Editing a nanobody against an Actinomycetes plasmid stabilization protein

The starting design is a 113-residue nanobody that meets its target, a plasmid stabilization protein from Actinomycetes, with all three CDRs and some framework. All structures and binding outcomes here are computed estimates, and none has been measured.

Target sequence: MSDWTWEYLPDAENVVGGLDPQIKHDVERLAQRLADAAAVKYLGDPPIHESGVSRLLDHAEGRLIVWYQEHRRLTTVLIIRVQHWPESDAP

Starting nanobody: EVQLVESGGGVVQPGGSLRLSCVASRIDFSLLFMAWYRQTPGNQRDWLATISNRGRIAYADSVKGRFTVSRDNAKNTVYLQMNSLRPEDTALYYCRDDIFDYWGQGTLVTVSS

Here is the predicted structure of the unmutated complex.
């Protein structure tokens, strides 16, 4: 089991408040996978330098891009921004 | 520009208590994960505690049980309550914003009989 969790920064309303419920669910499933991945990435508990917060990272999946940071001292993935883009050939 | 200003440092006897404050200005405090560090001459800054914008907290083992971090979002302020102080707690204490990497200038704590 991973000790890593995830949160929206500053909160869900600011990050995903305007998105359809299905897109929000997609974001939250992705966020959990990013937290699980961070738990694996930091196995062995390598030394923490400075704040223990990663540079700004992004993950693109389908029509979503999610920007996030990994906070090692709190074992938390911080979801900062989400972009959902339209299909280029929408009916 | 963004400023973090620590206060509350001073001289205290071993076993005493002290509360430090750090006020953030010119930034949305709800975005900030605030942390406390300390530094002695010739050494790197040691991490002490972090508090998320929502109140999740982590402590360094060296201060767990003696120090308590808290925040008051209405006052844009983070606090460090230090109890059972020891001479080895003598240091320059800094607050930091972990998300945007802003530092305060520090407040000096001296624990001496």
């Amino acid at each position: 089991m991973s000790d890593w969790t995830w949160e929206y920064l500053p909160d869900a309303e600011n990050v995903v408040g305007g998105l359809d419920p299905q897109i929000k669910h997609d974001v939250e499933r992705l966020a959990q996978r990013l937290a699980d991945a961070a738990a694996v990435k930091y196995l062995g508990d390598p030394p923490i330098h400075e704040s223990g917060v990663s540079r700004l990272l992004d993950h693109a999946e389908g029509r979503l891009i999610v920007w996030y940071q990994e906070h090692r001292r709190l074992t938390t993935v911080l979801i900062i921004r989400v972009q959902h883009w339209p299909e280029s050939d929408a009916p | 520009e963004v400023q973090l200003v620590e206060s509350g440092g001073g001289v205290v006897q071993p076993g005493g208590s002290l509360r430090l404050s750090c006020v953030a200005s010119r930034i949305d405090f709800s975005l900030l994960f605030m942390a406390w560090y300390r530094q002695t001459p010739g050494n790197q800054r040691d991490w002490l505690a972090t508090i998320s914008n929502r109140g999740r907290i982590a402590y360094a083992d060296s201060v767990k049980g003696r120090f308590t971090v808290s925040r008051d979002n209405a006052k844009n302020t983070v606090y460090l309550q230090m109890n059972s102080l020891r001479p080895e707690d003598t240091a320059l204490y800094y607050c930091r914003d972990d998300i945007f990497d802003y530092w305060g200038q520090g407040t000096l704590v001296t624990v001496s009989s």

Numbering is sequential along each chain, not an antibody scheme. In CDR1, F33 lies against target L9, H71, L74 and L78. In CDR2, N53 and R54 hydrogen-bond to the backbone of target P10, and R56 reaches target E7. CDR3 covers target L9, S51 and H71, while framework Y37 and W47 meet target E50 and R73. Each step edits the current lead, initially this design, and is compared with it.

Step 1. S30P/R56Y/I99Y. CDR1's S30 grazes target P10, R56 forms a salt bridge with target E7 and hydrogen bonds to T76 and the L74 backbone, and CDR3's I99 rests on target L9. Predicted binding drops sharply, and no reliable pose emerges. Tyrosine cannot make that salt bridge, which may matter, but any of the edits could be responsible.

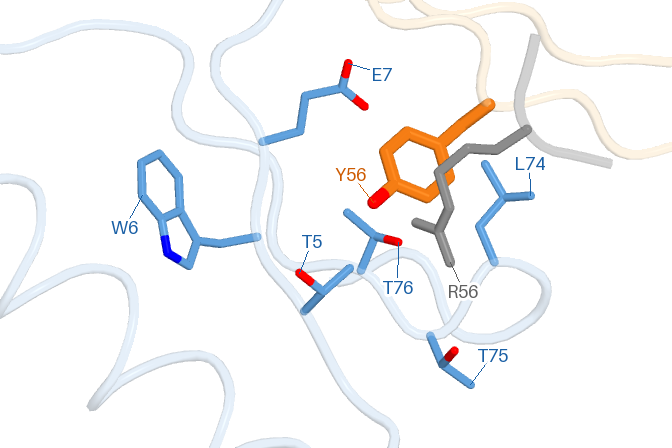
R56Y near target E7, L74 and T76, with the old side chain gray, the new one orange and target residues blue. These views use one predicted model apiece and draw its polar contacts as dashes; the text follows the consensus of the predictions, so the two can differ.

Step 2. L31A shortens a CDR1 leucine that leans on target P10. The edit yields a predicted binder about equivalent to the current lead, and is not kept. Alanine only brushes target L9 and P10, so the leucine's contact seems to contribute little in this design.

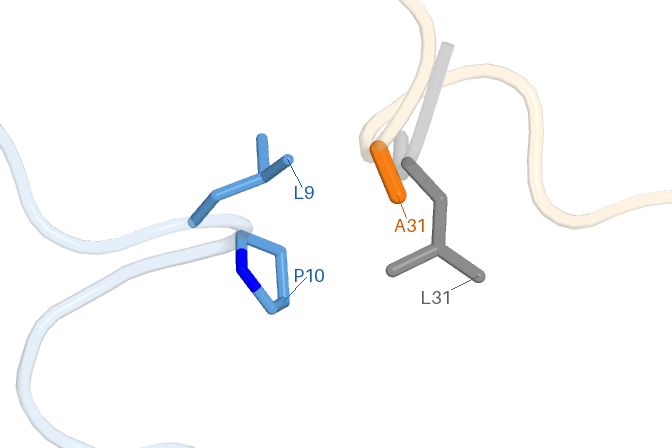
L31A beside target L9 and P10.

Step 3. A58L/D98Q/I99D. CDR2's A58 skims target R73 and L74. In CDR3, D98 touches target S51 and hydrogen-bonds to H71, and I99 contacts target L9. Probably, these edits leave the binder binding much less tightly. The model cannot place it with confidence. A carboxylate is a poor partner for L9's hydrocarbon side chain, though that is only one candidate cause.

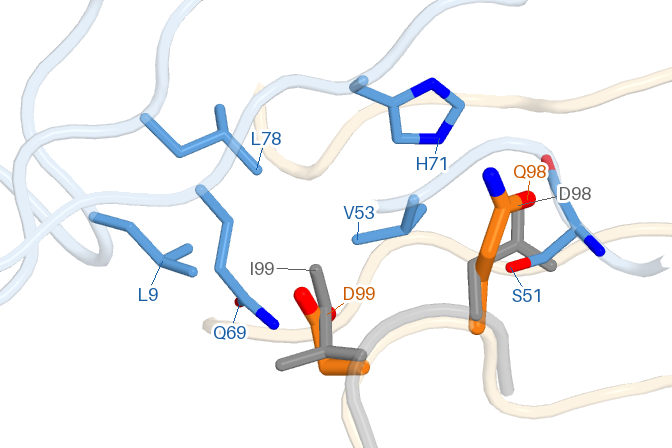
D98Q and I99D overlaid on the lead's pose, near target L9, S51 and H71.

Step 4. S52L/R56S/I57L, all in CDR2. S52 and I57 lightly touch target L74, while R56 has its polar links to target E7, L74 and T76. The variant is expected to fall far short of the current lead, and its pose is uncertain. Serine is presumably too short to replace arginine's links, but the new leucines may also contribute.

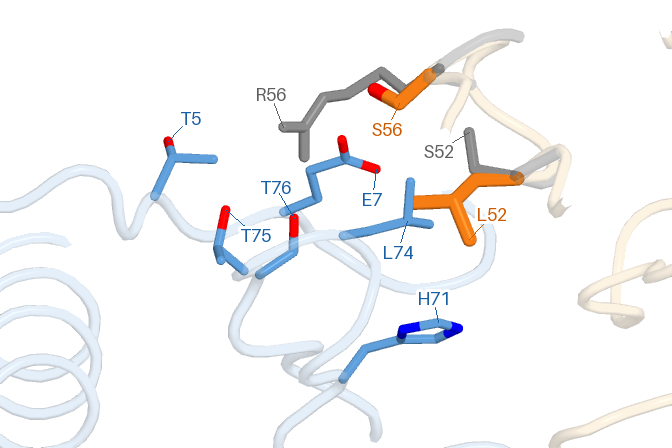
R56S and S52L overlaid on the lead's pose, near target E7, L74 and T76.

Step 5. T50W/R54V, both in CDR2. T50 sits against target L74, and R54 hydrogen-bonds to the backbone of target P10 and lies along D11. The pair probably impairs binding severely. With no dependable pose, this step alone cannot distinguish crowding by tryptophan from the loss of arginine's contacts.

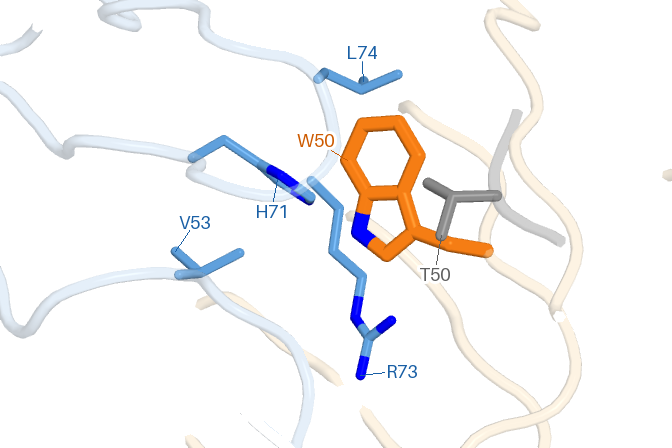
T50W among target V53, H71, R73 and L74.

Step 6. R54V alone replaces the arginine at target P10 and D11. Predicted binding rises, and this becomes the current lead. Valine merely brushes target E7, but the framework gains contacts: Q44 meets target H49, D46 meets target I48, and W47 makes a backbone-to-backbone hydrogen bond with I48. Binder Y37 loses its bond to target E50, and D98 leaves target S51. The gain may come from this reseating of the nanobody. It also points to T50W as the trouble in step 5.

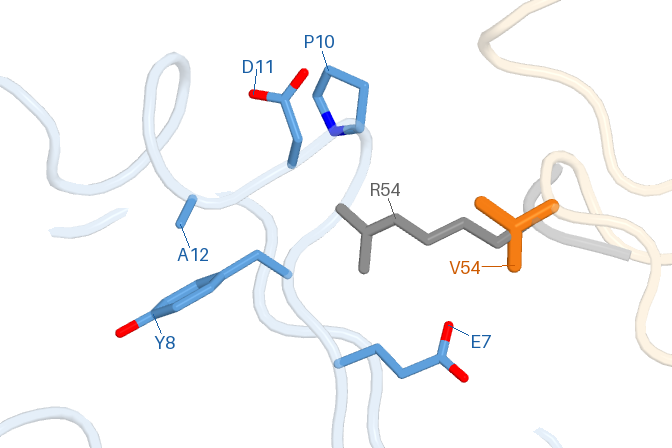
R54V near target E7, P10 and D11.

Step 7. F33W/S52D/D98E changes each CDR. F33 covers target L9, H71, L74 and L78, S52 grazes target L74, and D98 now touches target V53 while bonding to H71. The combination yields a much tighter predicted binder and takes over as the current lead.

W33 contacts target H71, L74, T76 and L78, exchanging L9 for T76. D52 presses against target L74, despite the like charge of E7 nearby, and E98 keeps V53 but drops the H71 bond. Binder Y37 now hydrogen-bonds to the backbone of target S51, and A58 settles against target R73. R56 trades its backbone bond to target L74 for packing, and L31 loosens from target P10. The larger ring plausibly covers this patch better, but the credit cannot be divided.

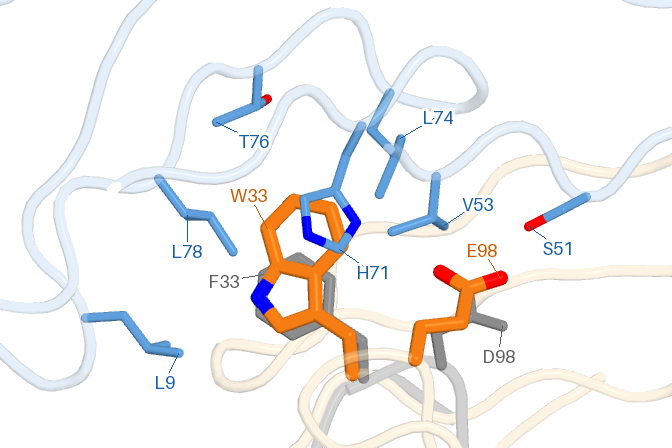
F33W and D98E with target V53, H71, L74, T76 and L78.

Step 8. T50R/D52S/I57T. In CDR2, T50 now skims target R73 and L74, D52 lies against L74, and I57 just reaches it. Probably, the edits leave the binder holding on far less tightly, and no trustworthy pose results. Earlier leads tolerated serine at 52. Arginine at 50, bulky and positive beside target R73, is a reasonable but unproven suspect.

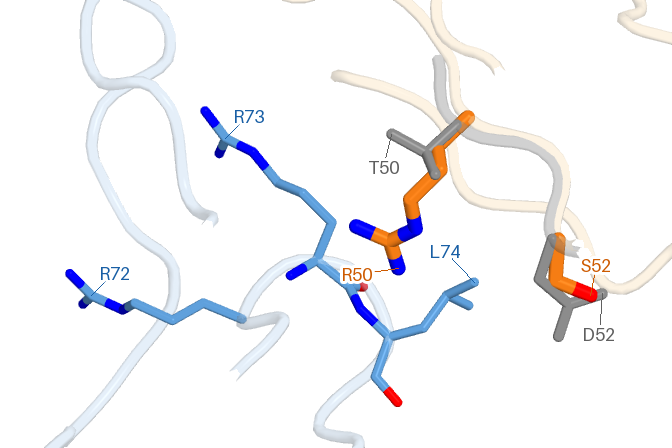
T50R and D52S overlaid on the lead's pose, near target R72, R73 and L74.

Step 9. L31I/V54T. CDR1's L31 only grazes target L9 and P10, and CDR2's V54 has no steady contact. The variant is expected to surpass the current lead, and both edits carry forward. I31 rests on target P10, while T54 stays off the target. Isoleucine's branched shape may suit the proline ring, and threonine may suit an exposed spot, but neither edit is isolated.

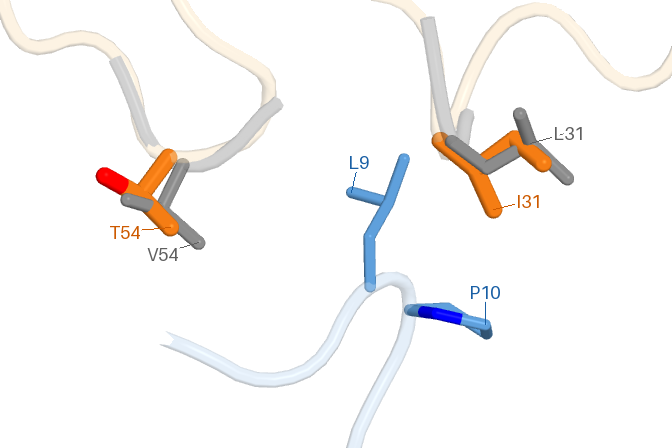
L31I and V54T with target L9 and P10.

Step 10. N53W/R56L, in CDR2. By now N53 just skims target L9 and P10, and R56 lies along target L74. The pair probably impairs binding greatly, and the model finds no convincing placement. Leucine ought to be chemically compatible with L74, so perhaps arginine's reach matters, or tryptophan is too large for position 53.

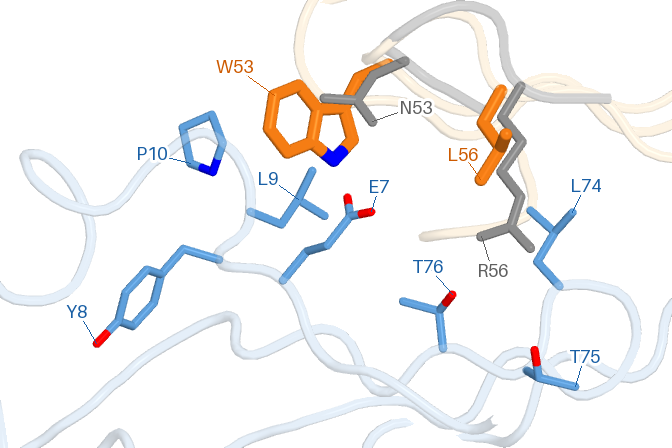
N53W and R56L near target E7, L9, P10 and L74.

Step 11. W33Y swaps the CDR1 ring that covers target H71, L74, T76 and L78. Predicted binding drops steeply. Tyrosine keeps H71, L74 and L78 but misses T76, and a new hydrogen bond from binder E98 to target H71 does not compensate. As phenylalanine also lacked the T76 contact, tryptophan's broader face likely matters here.

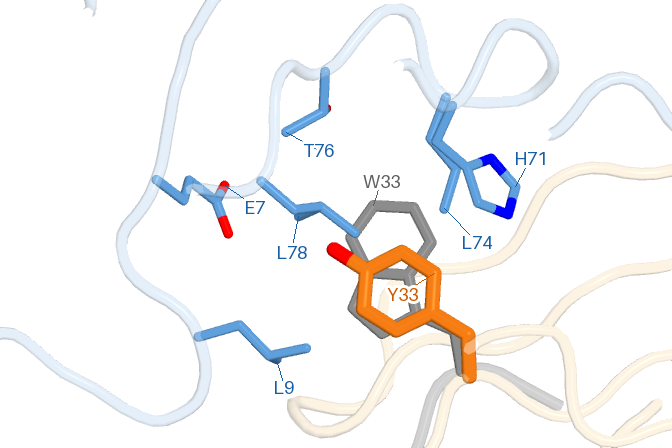
W33Y facing target H71, L74, T76 and L78.

Step 12. I57L/R96N/E98V. I57 grazes target L74, while in CDR3 R96 hydrogen-bonds to target S51 and E98 rests on target V53. The edits yield a much looser predicted binder. L57 touches as lightly as before, N96 has no steady contact, and V98 only brushes target V53 and H71. Elsewhere, Y37 loses its bond to target S51, W47 its packing against target I48, and A58 its contact with target R73. The shorter CDR3 side chains may be unable to span the gap, loosening the whole fit.

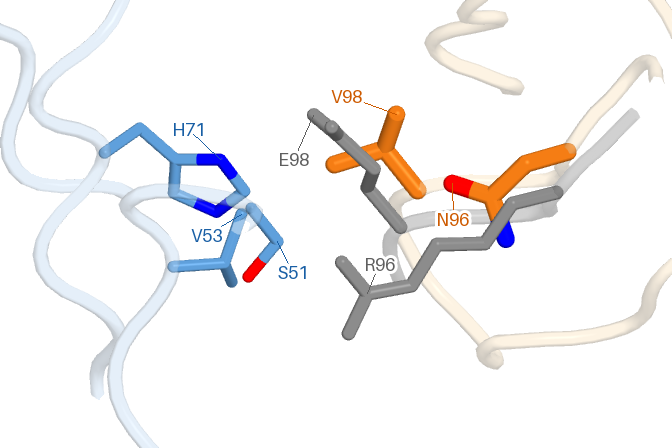
E98V and R96N near target S51, V53 and H71.

Step 13. N53D changes the CDR2 asparagine that skims target L9 and P10. Probably, it leaves the binder binding far less tightly. D53 puts a negative charge close to target E7, and binder W47 loses its packing against target I48. Size hardly changes, so repulsion is the likely cause, perhaps compounded by binder D52 already lying near E7.

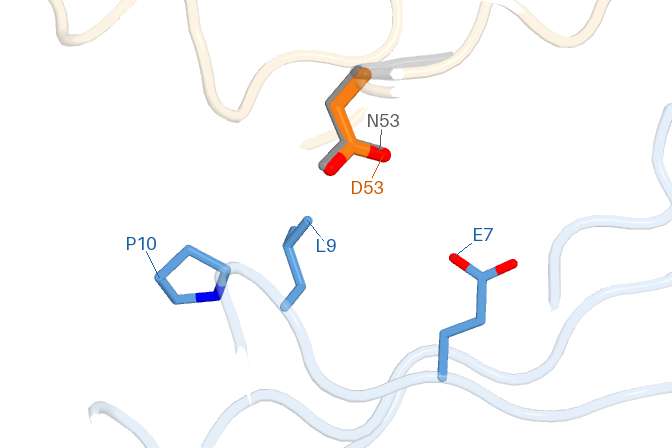
N53D near target E7, L9 and P10.

Step 14. A58N/R96Q. CDR2's A58 nestles against target R73 and L74, and R96 bonds to target S51. The variant is expected to fall well short of the current lead. N58 keeps L74 and hydrogen-bonds to the R73 backbone, but Q96 makes no steady contact. Binder E98 exchanges target V53 for a bond to H71. As in step 12, losing arginine's reach to S51 may be costly, though neither step isolates it.

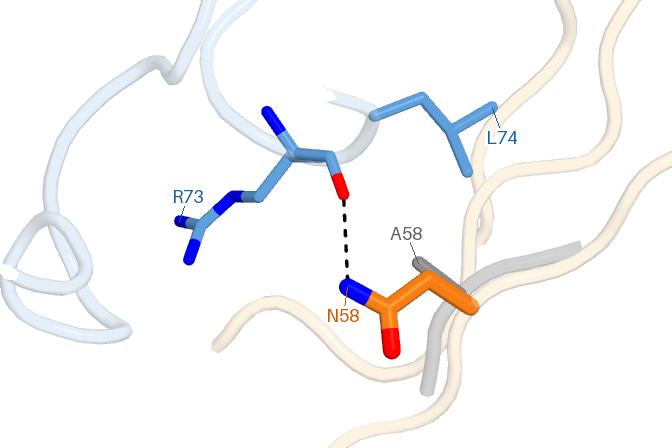
A58N beside target R73 and L74.

Step 15. W33F/A58S. W33 spans target H71, L74, T76 and L78, and A58 contacts target R73 and L74. The pair probably impairs binding badly, leaving the pose unresolved. That fits a preference for tryptophan at 33, although phenylalanine supported a pose in earlier leads and serine's hydroxyl may share the blame.

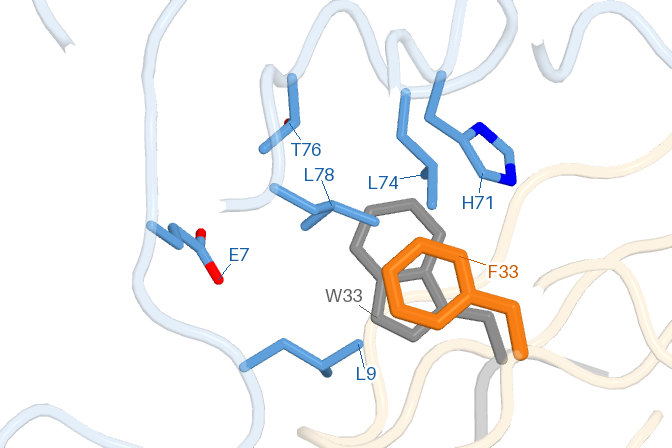
W33F among target L9, H71, L74, T76 and L78.

Step 16. R56F/A58S/R96K. R56 lies along target L74, A58 meets target R73 and L74, and R96 bonds to target S51. Predicted binding drops a long way, with no credible pose. Lysine keeps the charge at 96 but lacks arginine's hydrogen-bonding geometry. Whether that or the CDR2 edits matter more is unclear.

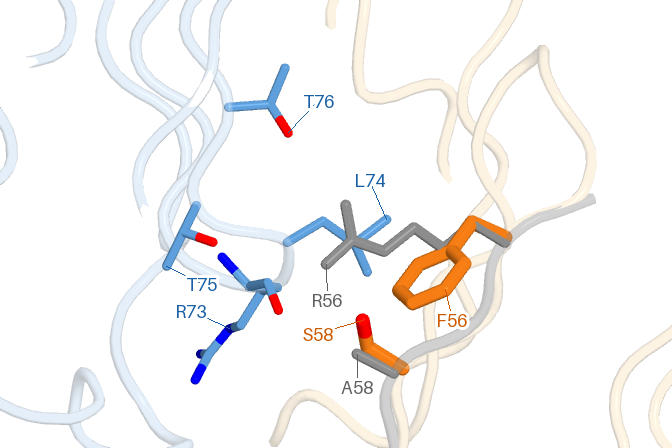
R56F and A58S overlaid on the lead's pose, near target R73, L74 and T76.

Step 17. R56G/I57T/I99R. R56 contacts target L74 and I57 grazes it, while I99 rests on target L9 and has a backbone hydrogen bond to target Q69. The edits yield a far looser predicted binder that cannot be placed reliably. Glycine removes a side chain from L74 and arginine brings a charge toward L9, and either could hurt.

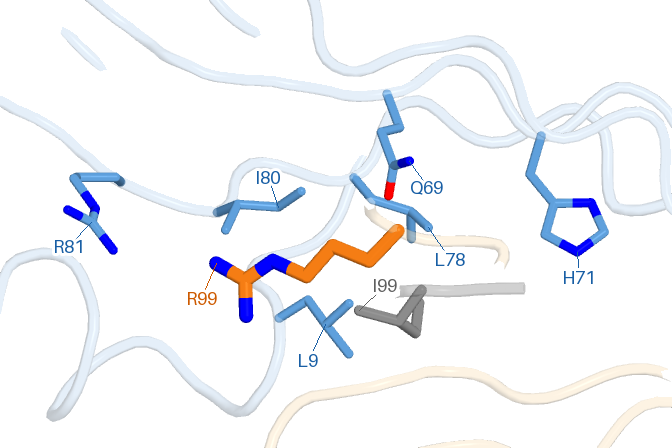
I99R near target L9, Q69, H71 and L78.

The best design overall comes from step 9 and carries L31I/F33W/S52D/R54T/D98E relative to the start. It is predicted to bind far better than the starting nanobody, with a confidently modelled interface.

Final nanobody: EVQLVESGGGVVQPGGSLRLSCVASRIDFSILWMAWYRQTPGNQRDWLATIDNTGRIAYADSVKGRFTVSRDNAKNTVYLQMNSLRPEDTALYYCRDEIFDYWGQGTLVTVSS

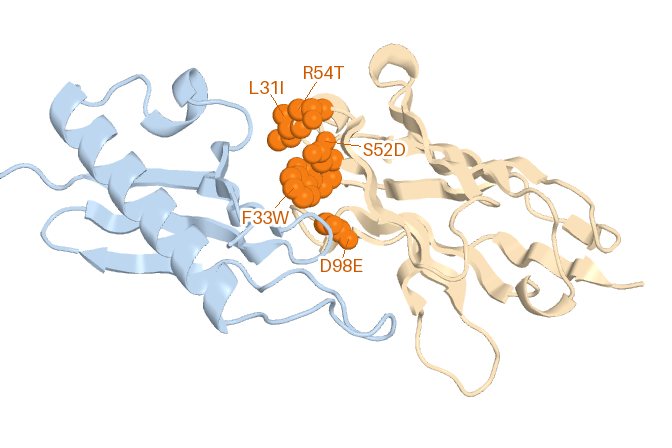
The whole final complex, with the target pale blue, the binder pale orange and side chains that differ from the start as orange spheres.

So what does this target want? The predictions favor tryptophan at binder position 33, spanning target strand residues H71, T76 and L78 and loop residue L74. Binder D52, R56 and a small A58 surround L74, while aliphatic I31 and I99 meet target P10 and L9. The target loop from I48 to V53 is held by framework Y37, Q44, D46 and W47, and by the long side chains of R96 and E98. Position 54 needs no steady contact and does better with valine than arginine, and threonine serves in the best design.

The predictions argue against tyrosine at 33, a negative charge at 53 near target E7, and probably large side chains at 50. They also favor keeping R56, A58, R96 and I99, though those are only ever replaced alongside other edits. An added hydrogen bond is not enough by itself, since several variants gain one and still have much weaker predicted binding.